# Fitting an antibody to an arginine-rich patch on a DUF951 protein

How do you grip a surface where long, positively charged arginines lie among hydrophobic side chains, with cysteine-bearing loops next door? That is the chemical problem posed by this site on a DUF951 domain-containing protein from Chloroflexota.

The target sequence: MTQLDIQVDDVVHLRKQHPCGGWQWRVFRIGADIGIVCLTCHRRLMLPRHKFRKAIKTIEHRRSAQPENGDSLLLSESSTSGNP

The starting binder, an antibody Fv: VH: QVQLVESGGGVVRPGRSLRLSCAASGFTFSSSVMNWVRQAPGKGLEWVAYINAYSSKAYYRDSVKGRFTISRDDSKNTLYLQMNSLRTEDTAVYYCARKALSYIPGEGIVSIMDVWGLGTTVTVSS VL: DIVMTQSPLSLSVTPGEPASISCRSSQSLLQDEGGDDLDWYLQKPGHSPQLLIYLSSNRFSGVPDRFSGSGSGTEYTLKISRVEAEDVGVYYCMQNLQDPYTFGQGTKLEIK

Here is the predicted structure of the unmutated complex.
């Protein structure tokens, strides 16, 4: 099995829209399961690695960012958008 | 500095309307989940509504559905609450609050209401 | 709706003594990813609420270490190891698991 190239703070665009209307999720945990948080509604989700791999449309790797706009969370800027 | 300032409160008769505003500064407003929470005189806190970032999808407590509309204007960094068909039980101080993502070192991420405004008072009486 | 029940509703404490406030939820606040979505707020007299504790046990930035939260599932506790005059106000627990978000009734802490 190929190792998934994912890091904490990566932003992923999933193939299926979240019921809240969002598409983009931030990775907050990498372990046996992958933890992601919806950037639209802040719902958290834990997925097995194989389900996560199937769910990803795109991965956006950015350098780690400090909160630049008063947000308490470090968020990497997206350089490209994979919007459906 | 992160700040939220509500306005638009007042005294009105039952059945009338008011529009509350919440001016935000010091953070990226468009990426925040925004909330209204109210407190009747001498009573506890009661969540009213929230609106998601970006998609602007809104959610309401049952007692205000169909009467209240939460909205946002990201170009003006302003959250709104349009309150129609007001009832005496809507009398309260109304707070706006942002829900922000915060890291917990070694544990993960949480969405918390970390910044609250000062509140604006709505009085509905005949 | 998840019902949040606090006890006691009022508490009178001699300065320097400990205080303990309980909060119970009508259903588990434990998430699939772990952690209990239970937050604590303090509303000082004449002020808006301020966050103290999130995910049942994590102190928010700037909150003194005399405040601590614990509990899991449906039962949670806020403790103040040594009450000071500035701790006066009403304490609320809130479930942060699902809408409609709901608060406990509040616990008024006074200095005797």
């Amino acid at each position: 099995m190929t190792q998934l190239d994912i890091q904490v703070d990566d932003v992923v665009h999933l193939r299926k829209q979240h019921p809240c209307g969002g598409w983009q999720w931030r990775v907050f945990r990498i372990g046996a399961d992958i933890g992601i948080v919806c950037l639209t509604c802040h719902r958290r989700l834990m997925l097995p690695r194989h389900k996560f791999r199937k769910a990803i449309k795109t991965i956006e790797h950015r350098r780690s960012a400090q909160p630049e706009n008063g947000d308490s969370l470090l968020l990497s800027e997206s350089s490209t958008s994979g919007n459906p | 500095q992160v700040q939220l300032v509500e306005s638009g409160g007042g005294v009105v008769r039952p059945g009338r309307s008011l529009r509350l505003s919440c001016a935000a500064s010091g953070f990226t407003f468009s990426s925040s989940v925004m909330n209204w929470v109210r407190q009747a005189p001498g009573k506890g806190l009661e969540w009213v509504a929230y609106i998601n970032a970006y998609s602007s999808k809104a959610y309401y407590r049952d007692s205000v559905k169909g009467r209240f509309t939460i909205s946002r204007d990201d170009s003006k960094n302003t959250l709104y609450l349009q309150m129609n068909s007001l009832r005496t039980e809507d009398t309260a101080v109304y707070y706006c609050a942002r829900k922000a993502l915060s890291y917990i070192p070694g544990e993960g991420i949480v969405s918390i209401m970390d910044v609250w405004g000062l509140g604006t008072t709505v009085t509905v009486s005949s | 709706d998840i019902v949040m029940t606090q006890s006691p509703l009022s508490l009178s404490v001699t300065p320097g003594e400990p205080a303990s406030i309980s909060c119970r939820s009508s259903q588990s606040l434990l998430q699939d990813e772990g952690g209990d979505d239970l937050d604590w707020y303090l509303q000082k007299p004449g002020h808006s609420p301020q966050l103290l504790i999130y995910l049942s046990s994590n102190r928010f930035s700037g909150v003194p270490d005399r405040f601590s939260g614990s509990g899991s599932g449906t039962e949670y506790t806020l403790k103040i190891s040594r009450v000071e005059a500035e701790d006066v106000g009403v304490y609320y627990c809130m479930q942060n698991l699902q809408d409609p978000y709901t608060f406990g009734q509040g616990t008024k802490l006074e200095i005797k």

Numbering is sequential along each chain rather than following an antibody scheme. Each step makes one mutation in the parent, meaning the best design so far. All structures and outcomes here are computed predictions, not measurements.

## The CDR-L1 and CDR-H1 loops

Problem: We need a binder at least as good as the parent. Does light-chain Glu33→Gly clear that bar?

Solution: Yes, and it is predicted to surpass it by far. This CDR-L1 glutamate forms a salt bridge with target Arg44, rests against Arg44 and Met46, and hydrogen-bonds through its backbone to Arg29. Glycine only grazes that patch, but the binder shifts, and the backbone of heavy-chain Glu107 gains a hydrogen bond to target Arg44. Removing the side chain may allow a fit worth more than the salt bridge. The mutation is carried forward.

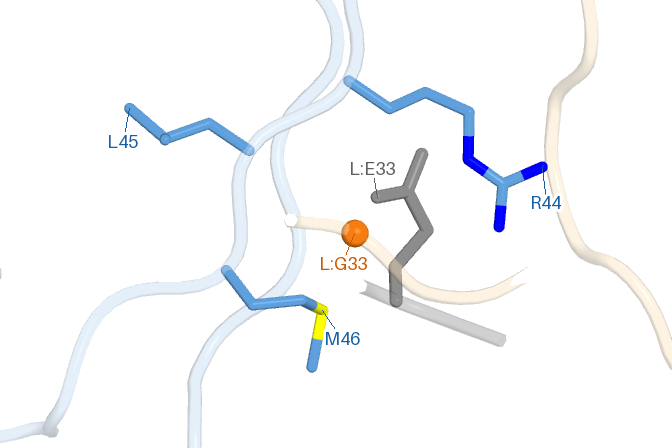
Light-chain Glu33→Gly, with the old side chain in gray, the new residue in orange, and target Arg44, Leu45 and Met46 in blue. Only one of the repeated predictions is pictured each time, with dashes for its possible hydrogen bonds; only those that persist from model to model count as bonds in the text.

Problem: Rank heavy-chain Ser31→Glu against the parent: which binds more strongly?

Solution: The variant is predicted to be stronger. Either residue at this CDR-H1 position hydrogen-bonds to target His42 through its own backbone. The binder shifts again: heavy-chain Ser56 gains a hydrogen bond to target Cys20 and light-chain Gly34 gains one to target Arg44, while heavy-chain Glu107 loses one to target Arg29. The benefit may come from this repositioning or from general attraction to a basic target. This variant becomes the parent.

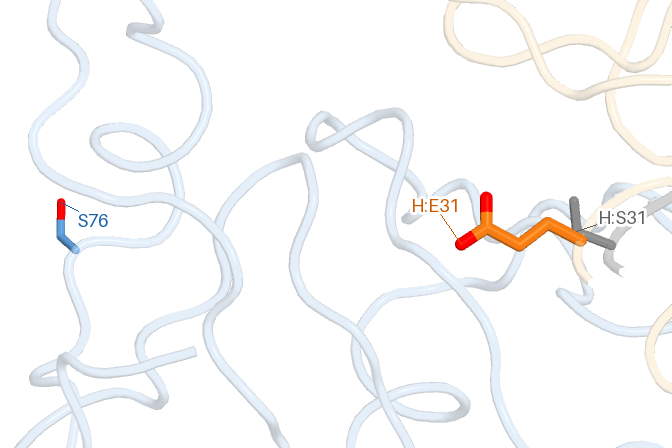
Heavy-chain Ser31→Glu, shown with target Ser76.

## Around target His42 and the cysteine loops

Problem: After heavy-chain Lys99→Leu, how well does the antibody bind?

Solution: Far less well, the prediction says. This CDR-H3 lysine only brushes target His42, yet with leucine the binder cannot be placed reliably. So light a contact does not explain the loss.

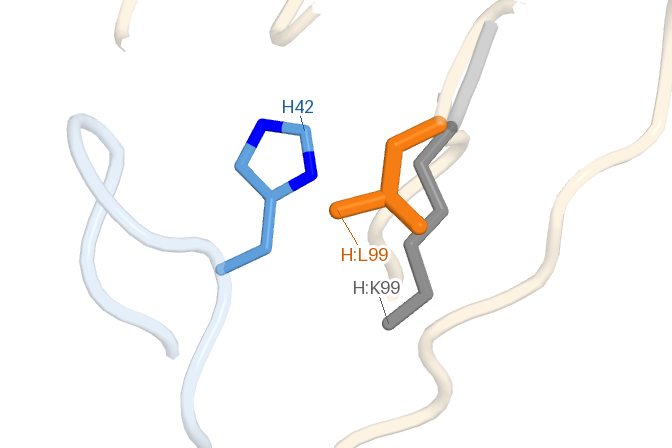
Heavy-chain Lys99→Leu, laid onto the parent's pose beside target His42.

Problem: Does heavy-chain Asn52→Gln make the binder attach better?

Solution: No, it is expected to attach less well. In CDR-H2, asparagine sits against target Thr40 and Cys41. Glutamine, one carbon longer, keeps the Thr40 contact and hydrogen-bonds to the backbone of target Cys20. However, heavy-chain Ser56 loses its bond to that cysteine, heavy-chain Lys57 stops leaning on it, and light-chain Gly34 loses its bond to target Arg44. The new bond seems to cost more than it brings.

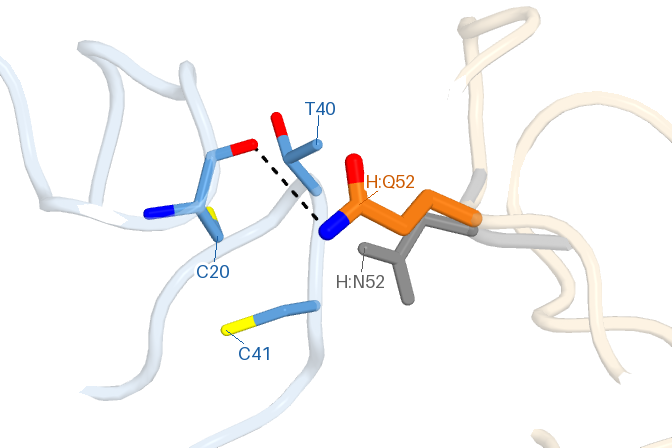
Heavy-chain Asn52→Gln, with target Cys20, Thr40 and Cys41.

Problem: Is heavy-chain Asn52→Ile at least as good as the parent?

Solution: No, its predicted binding falls far short. Isoleucine touches target Cys20 as well as Thr40 and Cys41. But the bond from heavy-chain Ser56 to target Cys20 disappears, as do the backbone bonds from heavy-chain Ile109 and light-chain Gly34 to target Arg44. Both replacements suggest that compact, polar asparagine lets the surrounding hydrogen bonds line up.

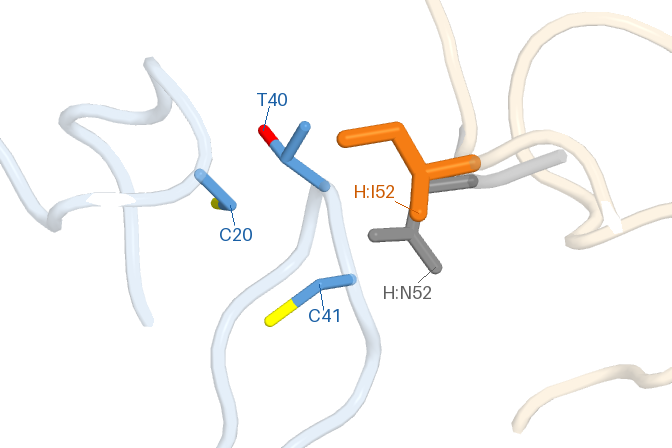
Heavy-chain Asn52→Ile near target Cys20, Thr40 and Cys41, with the parent laid onto the new pose.

## CDR-L1 and the target's arginines

Problem: Which binds more strongly, light-chain Asp37→Tyr or the parent?

Solution: The parent, by a wide predicted margin. Aspartate forms a salt bridge with target Arg43, whereas the tyrosine variant finds no convincing position on the target. A bulky, neutral ring cannot supply the charge and may also crowd the arginine.

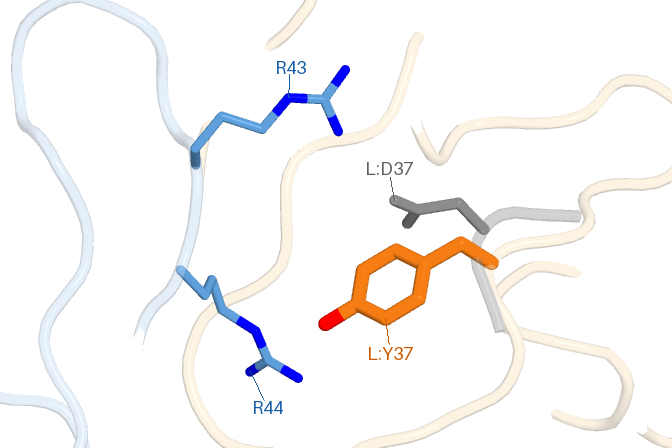
Light-chain Asp37→Tyr, overlaid on the parent's pose with target Arg43 and Arg44.

Problem: How does binding fare after light-chain Gln31→Asp?

Solution: It is predicted to be much weaker. Glutamine only skims target Arg44 in this parent, and with aspartate the arrangement of the complex becomes uncertain. That faint contact offers little explanation, but a nearby arginine evidently does not guarantee that an acid will help.

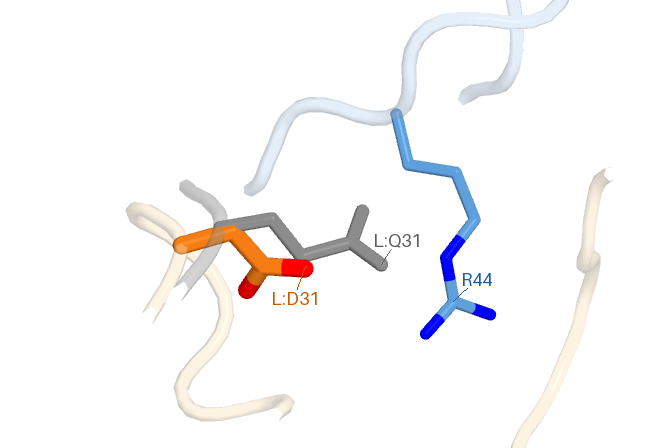
Light-chain Gln31→Asp, laid onto the parent's pose beside target Arg44.

Problem: Does the binder attach better after light-chain Gly33→Asp?

Solution: No, modelled attachment is far worse. In the current parent, glycine makes a backbone-to-backbone hydrogen bond with target Arg44. Aspartate instead behaves much like the original glutamate, forming a salt bridge to target Arg44, a bond to Arg29 and a contact with Met46. The binder shifts, breaking the bonds from heavy-chain Glu107 and Ile109 to target Arg44 and from heavy-chain Ser56 to target Cys20. Both acids appear to buy their salt bridge at the expense of backbone hydrogen bonds.

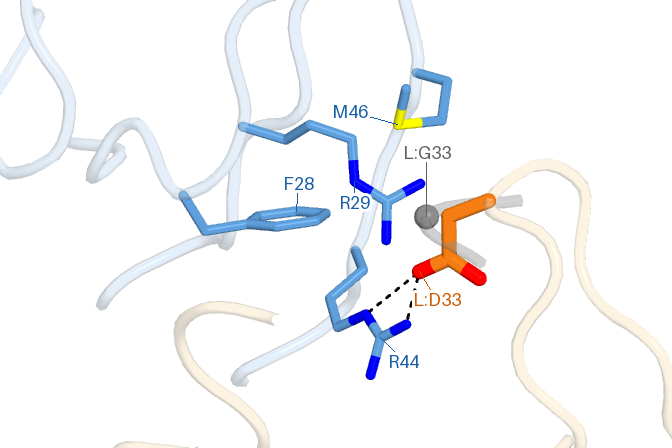
Light-chain Gly33→Asp near target Phe28, Arg29, Arg44 and Met46, with the parent laid onto the new pose.

## CDR-H3 and CDR-L1 along the target's strands

Problem: Does heavy-chain Leu101→Ser meet the standard set by the parent?

Solution: No, it is predicted to fall far below it. This CDR-H3 leucine lies against target His42, and the serine variant has no dependable docking arrangement. Small, polar serine probably cannot replace the hydrophobic surface that leucine offers the histidine.

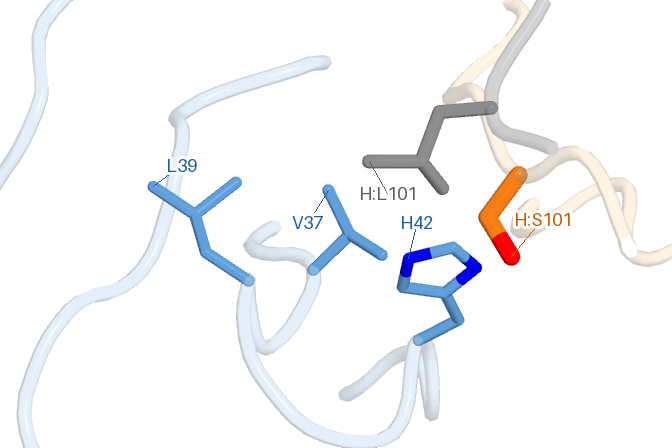
Heavy-chain Leu101→Ser, overlaid on the parent's pose with target Val37, Leu39 and His42.

Problem: Between heavy-chain Tyr103→Phe and the parent, which holds the target more strongly?

Solution: The parent has the stronger computed binding. Tyrosine makes no consistent target contact in the parent. Phenylalanine, which lacks only the hydroxyl, meets target Val8, but light-chain Gly34 loses its backbone bond to target Arg44. The added hydrophobic contact apparently fails to compensate.

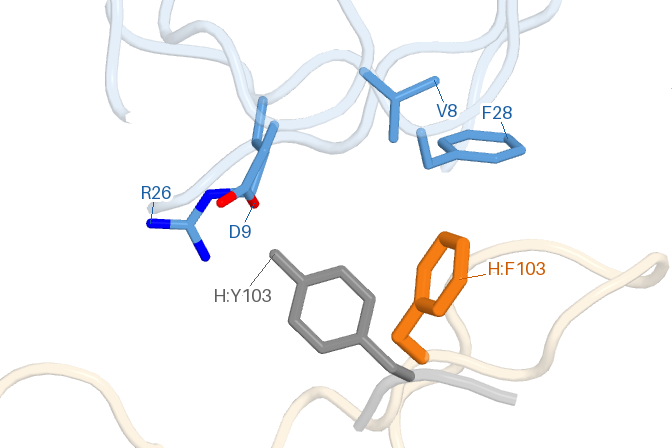
Heavy-chain Tyr103→Phe, with target Val8, Asp9, Arg26 and Phe28.

Problem: How well does the antibody bind with light-chain Gly34→Asp?

Solution: Much less well, by prediction. The glycine backbone hydrogen-bonds to target Arg44, while the aspartate variant yields no trustworthy complex. As at the preceding position, the loop may need glycine's small size or its freedom to bend.

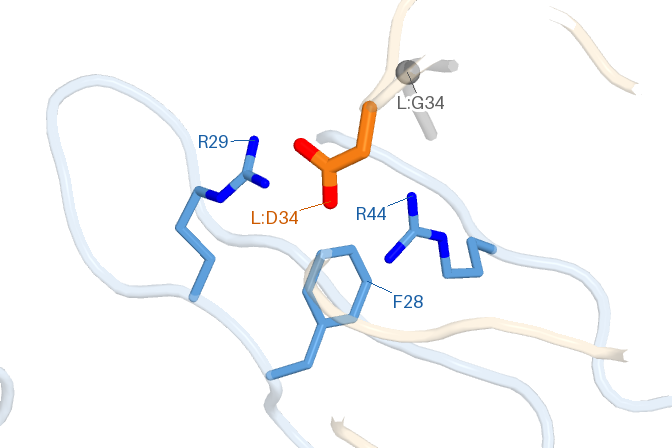
Light-chain Gly34→Asp, laid onto the parent's pose with target Phe28, Arg29 and Arg44.

Problem: Does heavy-chain Ser111→Arg improve attachment?

Solution: No, predicted attachment drops sharply. Serine both nestles against target His42 and hydrogen-bonds to it. With arginine, no clear binding mode emerges. A long, positive side chain probably fits poorly here, especially with target Arg43 and Arg44 nearby.

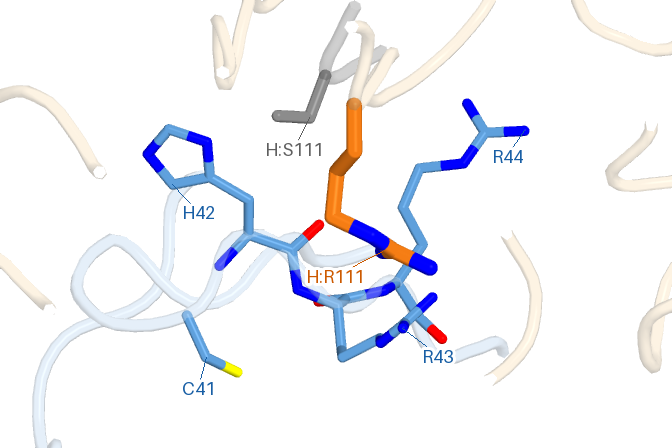
Heavy-chain Ser111→Arg, overlaid on the parent's pose with target Cys41, His42, Arg43 and Arg44.

Problem: Can heavy-chain Tyr103→Gly match or beat the parent?

Solution: No, it is expected to bind far more weakly. Although tyrosine has no lasting hold on the target, the glycine variant cannot be positioned with confidence. Direct contacts do not account for this. The ring may support the shape of CDR-H3, which would fit the milder loss with phenylalanine.

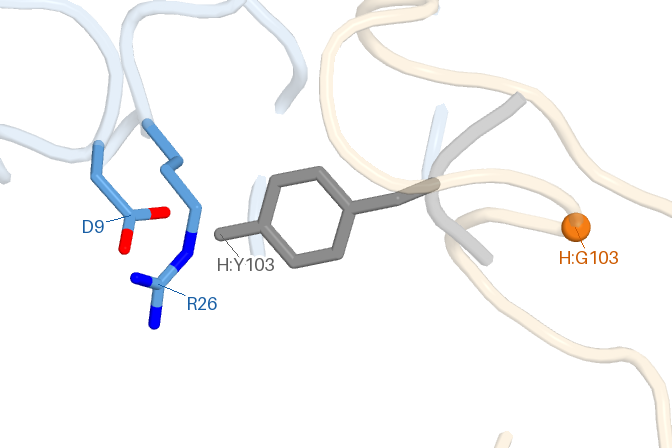
Heavy-chain Tyr103→Gly, laid onto the parent's pose with target Asp9 and Arg26.

Problem: Rank light-chain Asp37→Arg against the parent: which is stronger?

Solution: The parent is predicted to be much stronger. The mutation replaces the salt-bridge partner of target Arg43 with a like charge, and the binder's placement becomes unreliable. Together with the tyrosine result, this suggests a need for a short, acidic side chain.

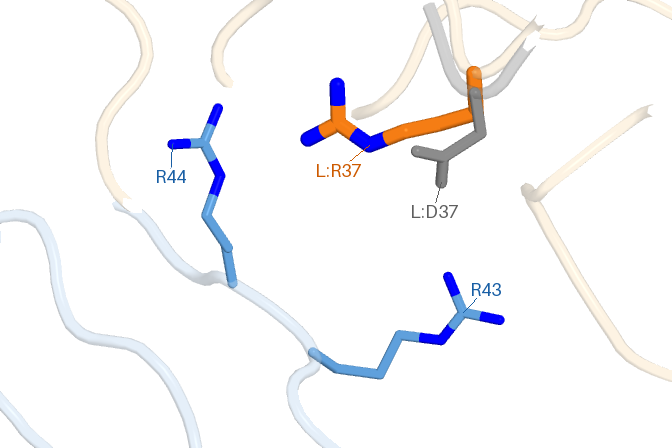
Light-chain Asp37→Arg, overlaid on the parent's pose with target Arg43 and Arg44.

Problem: After heavy-chain Leu101→Ile, how good is binding?

Solution: Computed binding is far poorer. Leucine rests on target His42, but its isomer gives no well-defined complex. Isoleucine is similarly hydrophobic and branches closer to the backbone, so shape seems to matter here as well as greasiness.

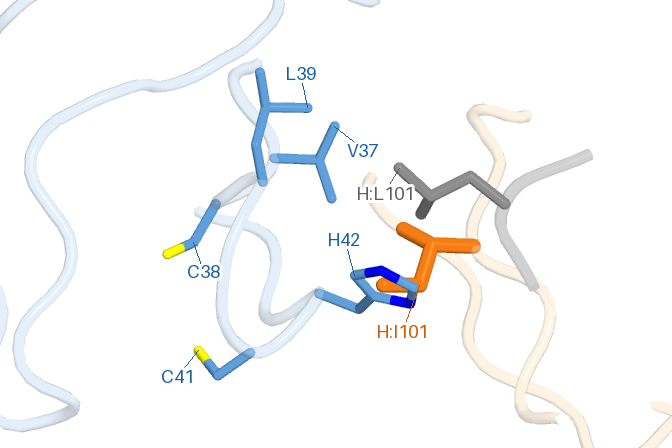
Heavy-chain Leu101→Ile, laid onto the parent's pose with target Val37, Cys38, Leu39, Cys41 and His42.

Problem: Does the binder hold on better with heavy-chain Lys99→Arg?

Solution: No, its predicted hold is much weaker. Lysine has only a glancing contact with target His42, yet arginine leaves the docking unresolved despite keeping the charge. Since leucine also fares badly, lysine's slender shape and charged tip may both help organize the base of CDR-H3.

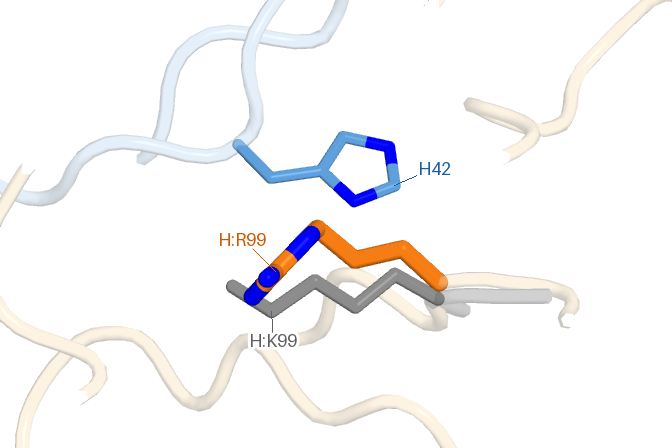
Heavy-chain Lys99→Arg, overlaid on the parent's pose beside target His42.

## The CDR-H1 and CDR-H2 face

Problem: Does heavy-chain Val33→His clear the bar set by the parent?

Solution: No, the prediction puts it far below. This CDR-H1 valine fits against target Cys41 and His42, and no credible placement emerges with histidine. The larger, more polar ring probably crowds a snug contact.

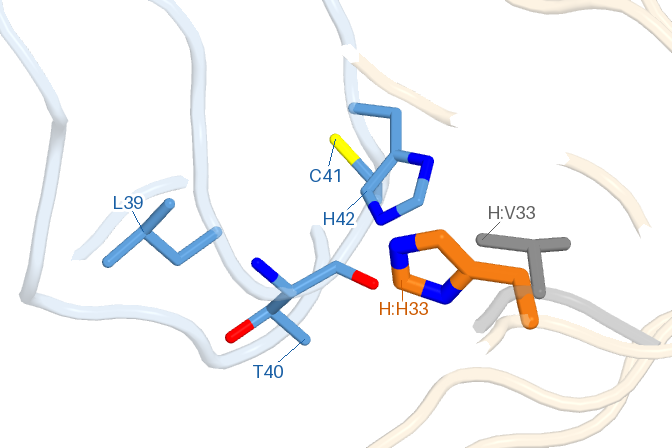
Heavy-chain Val33→His, laid onto the parent's pose with target Leu39, Thr40, Cys41 and His42.

Problem: Which binds the target more strongly, heavy-chain Tyr50→Arg or the parent?

Solution: The variant comes out stronger in the prediction. Neither residue at this CDR-H2 position touches the target consistently, and heavy-chain Ser56 loses its bond to the backbone of target Cys20. The contacts do not explain the gain, which may be an indirect effect on neighboring loops. The mutation is kept.

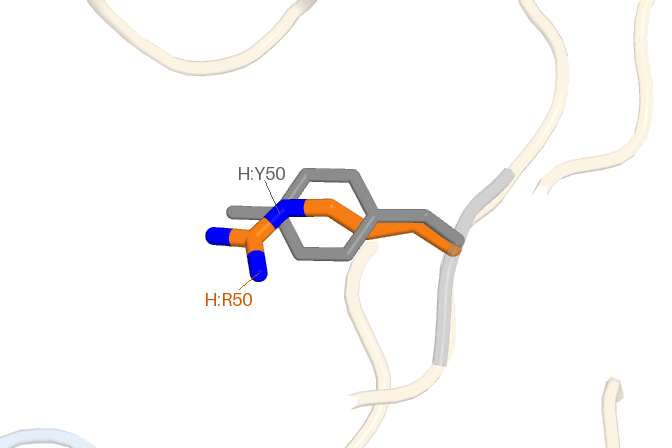
Heavy-chain Tyr50→Arg, with no target residue close enough to be drawn.

## What this target wants from a binder

The best design across these steps combines light-chain Glu33→Gly with heavy-chain Ser31→Glu and Tyr50→Arg. It is predicted to bind far better than the start, with a confidently modelled interface.

Its sequence: VH: QVQLVESGGGVVRPGRSLRLSCAASGFTFSESVMNWVRQAPGKGLEWVARINAYSSKAYYRDSVKGRFTISRDDSKNTLYLQMNSLRTEDTAVYYCARKALSYIPGEGIVSIMDVWGLGTTVTVSS VL: DIVMTQSPLSLSVTPGEPASISCRSSQSLLQDGGGDDLDWYLQKPGHSPQLLIYLSSNRFSGVPDRFSGSGSGTEYTLKISRVEAEDVGVYYCMQNLQDPYTFGQGTKLEIK

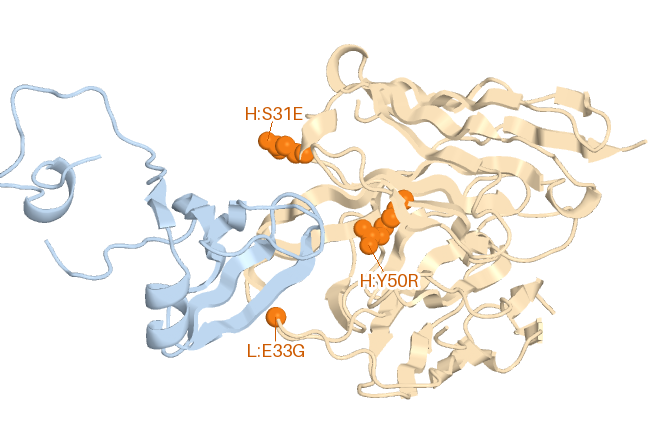
The whole final complex, with the target in pale blue, the binder in pale orange and the side chains that differ from the start as orange spheres.

The predictions favor meeting the target's arginines largely with backbone. Target Arg44 hydrogen-bonds to the backbones of light-chain Gly33 and Gly34 and heavy-chain Glu107 and Ile109, as well as to the side chain of light-chain Gln31. Target Arg29 engages the backbone of heavy-chain Gly106. Target Arg43 meets the backbones of light-chain Asn96 and Leu97, and it also has an acidic partner worth keeping, light-chain Asp37.

Around target Thr40, Cys41 and His42, the predictions favor closely fitted heavy-chain side chains: small hydrophobic Val33, compact polar Asn52, the particular shape of Leu101 and the small hydroxyl-bearing Ser111. Heavy-chain Ala53 and Lys57 add hydrogen bonds to the backbones of target Thr40 and Pro19, while heavy-chain Ile109 covers target Arg26, Phe28 and Val37. Heavy-chain Glu31, Arg50, Lys99 and Tyr103 are preferred too, although their side chains make little or no steady contact with the target.

The changes to avoid, on these predictions, are acids at light-chain positions 31, 33 and 34, bulky neutral or positive replacements for light-chain Asp37, and extra bulk beside target His42. Even conservative swaps can cost predicted binding, so weigh any new contact against the hydrogen bonds it displaces elsewhere.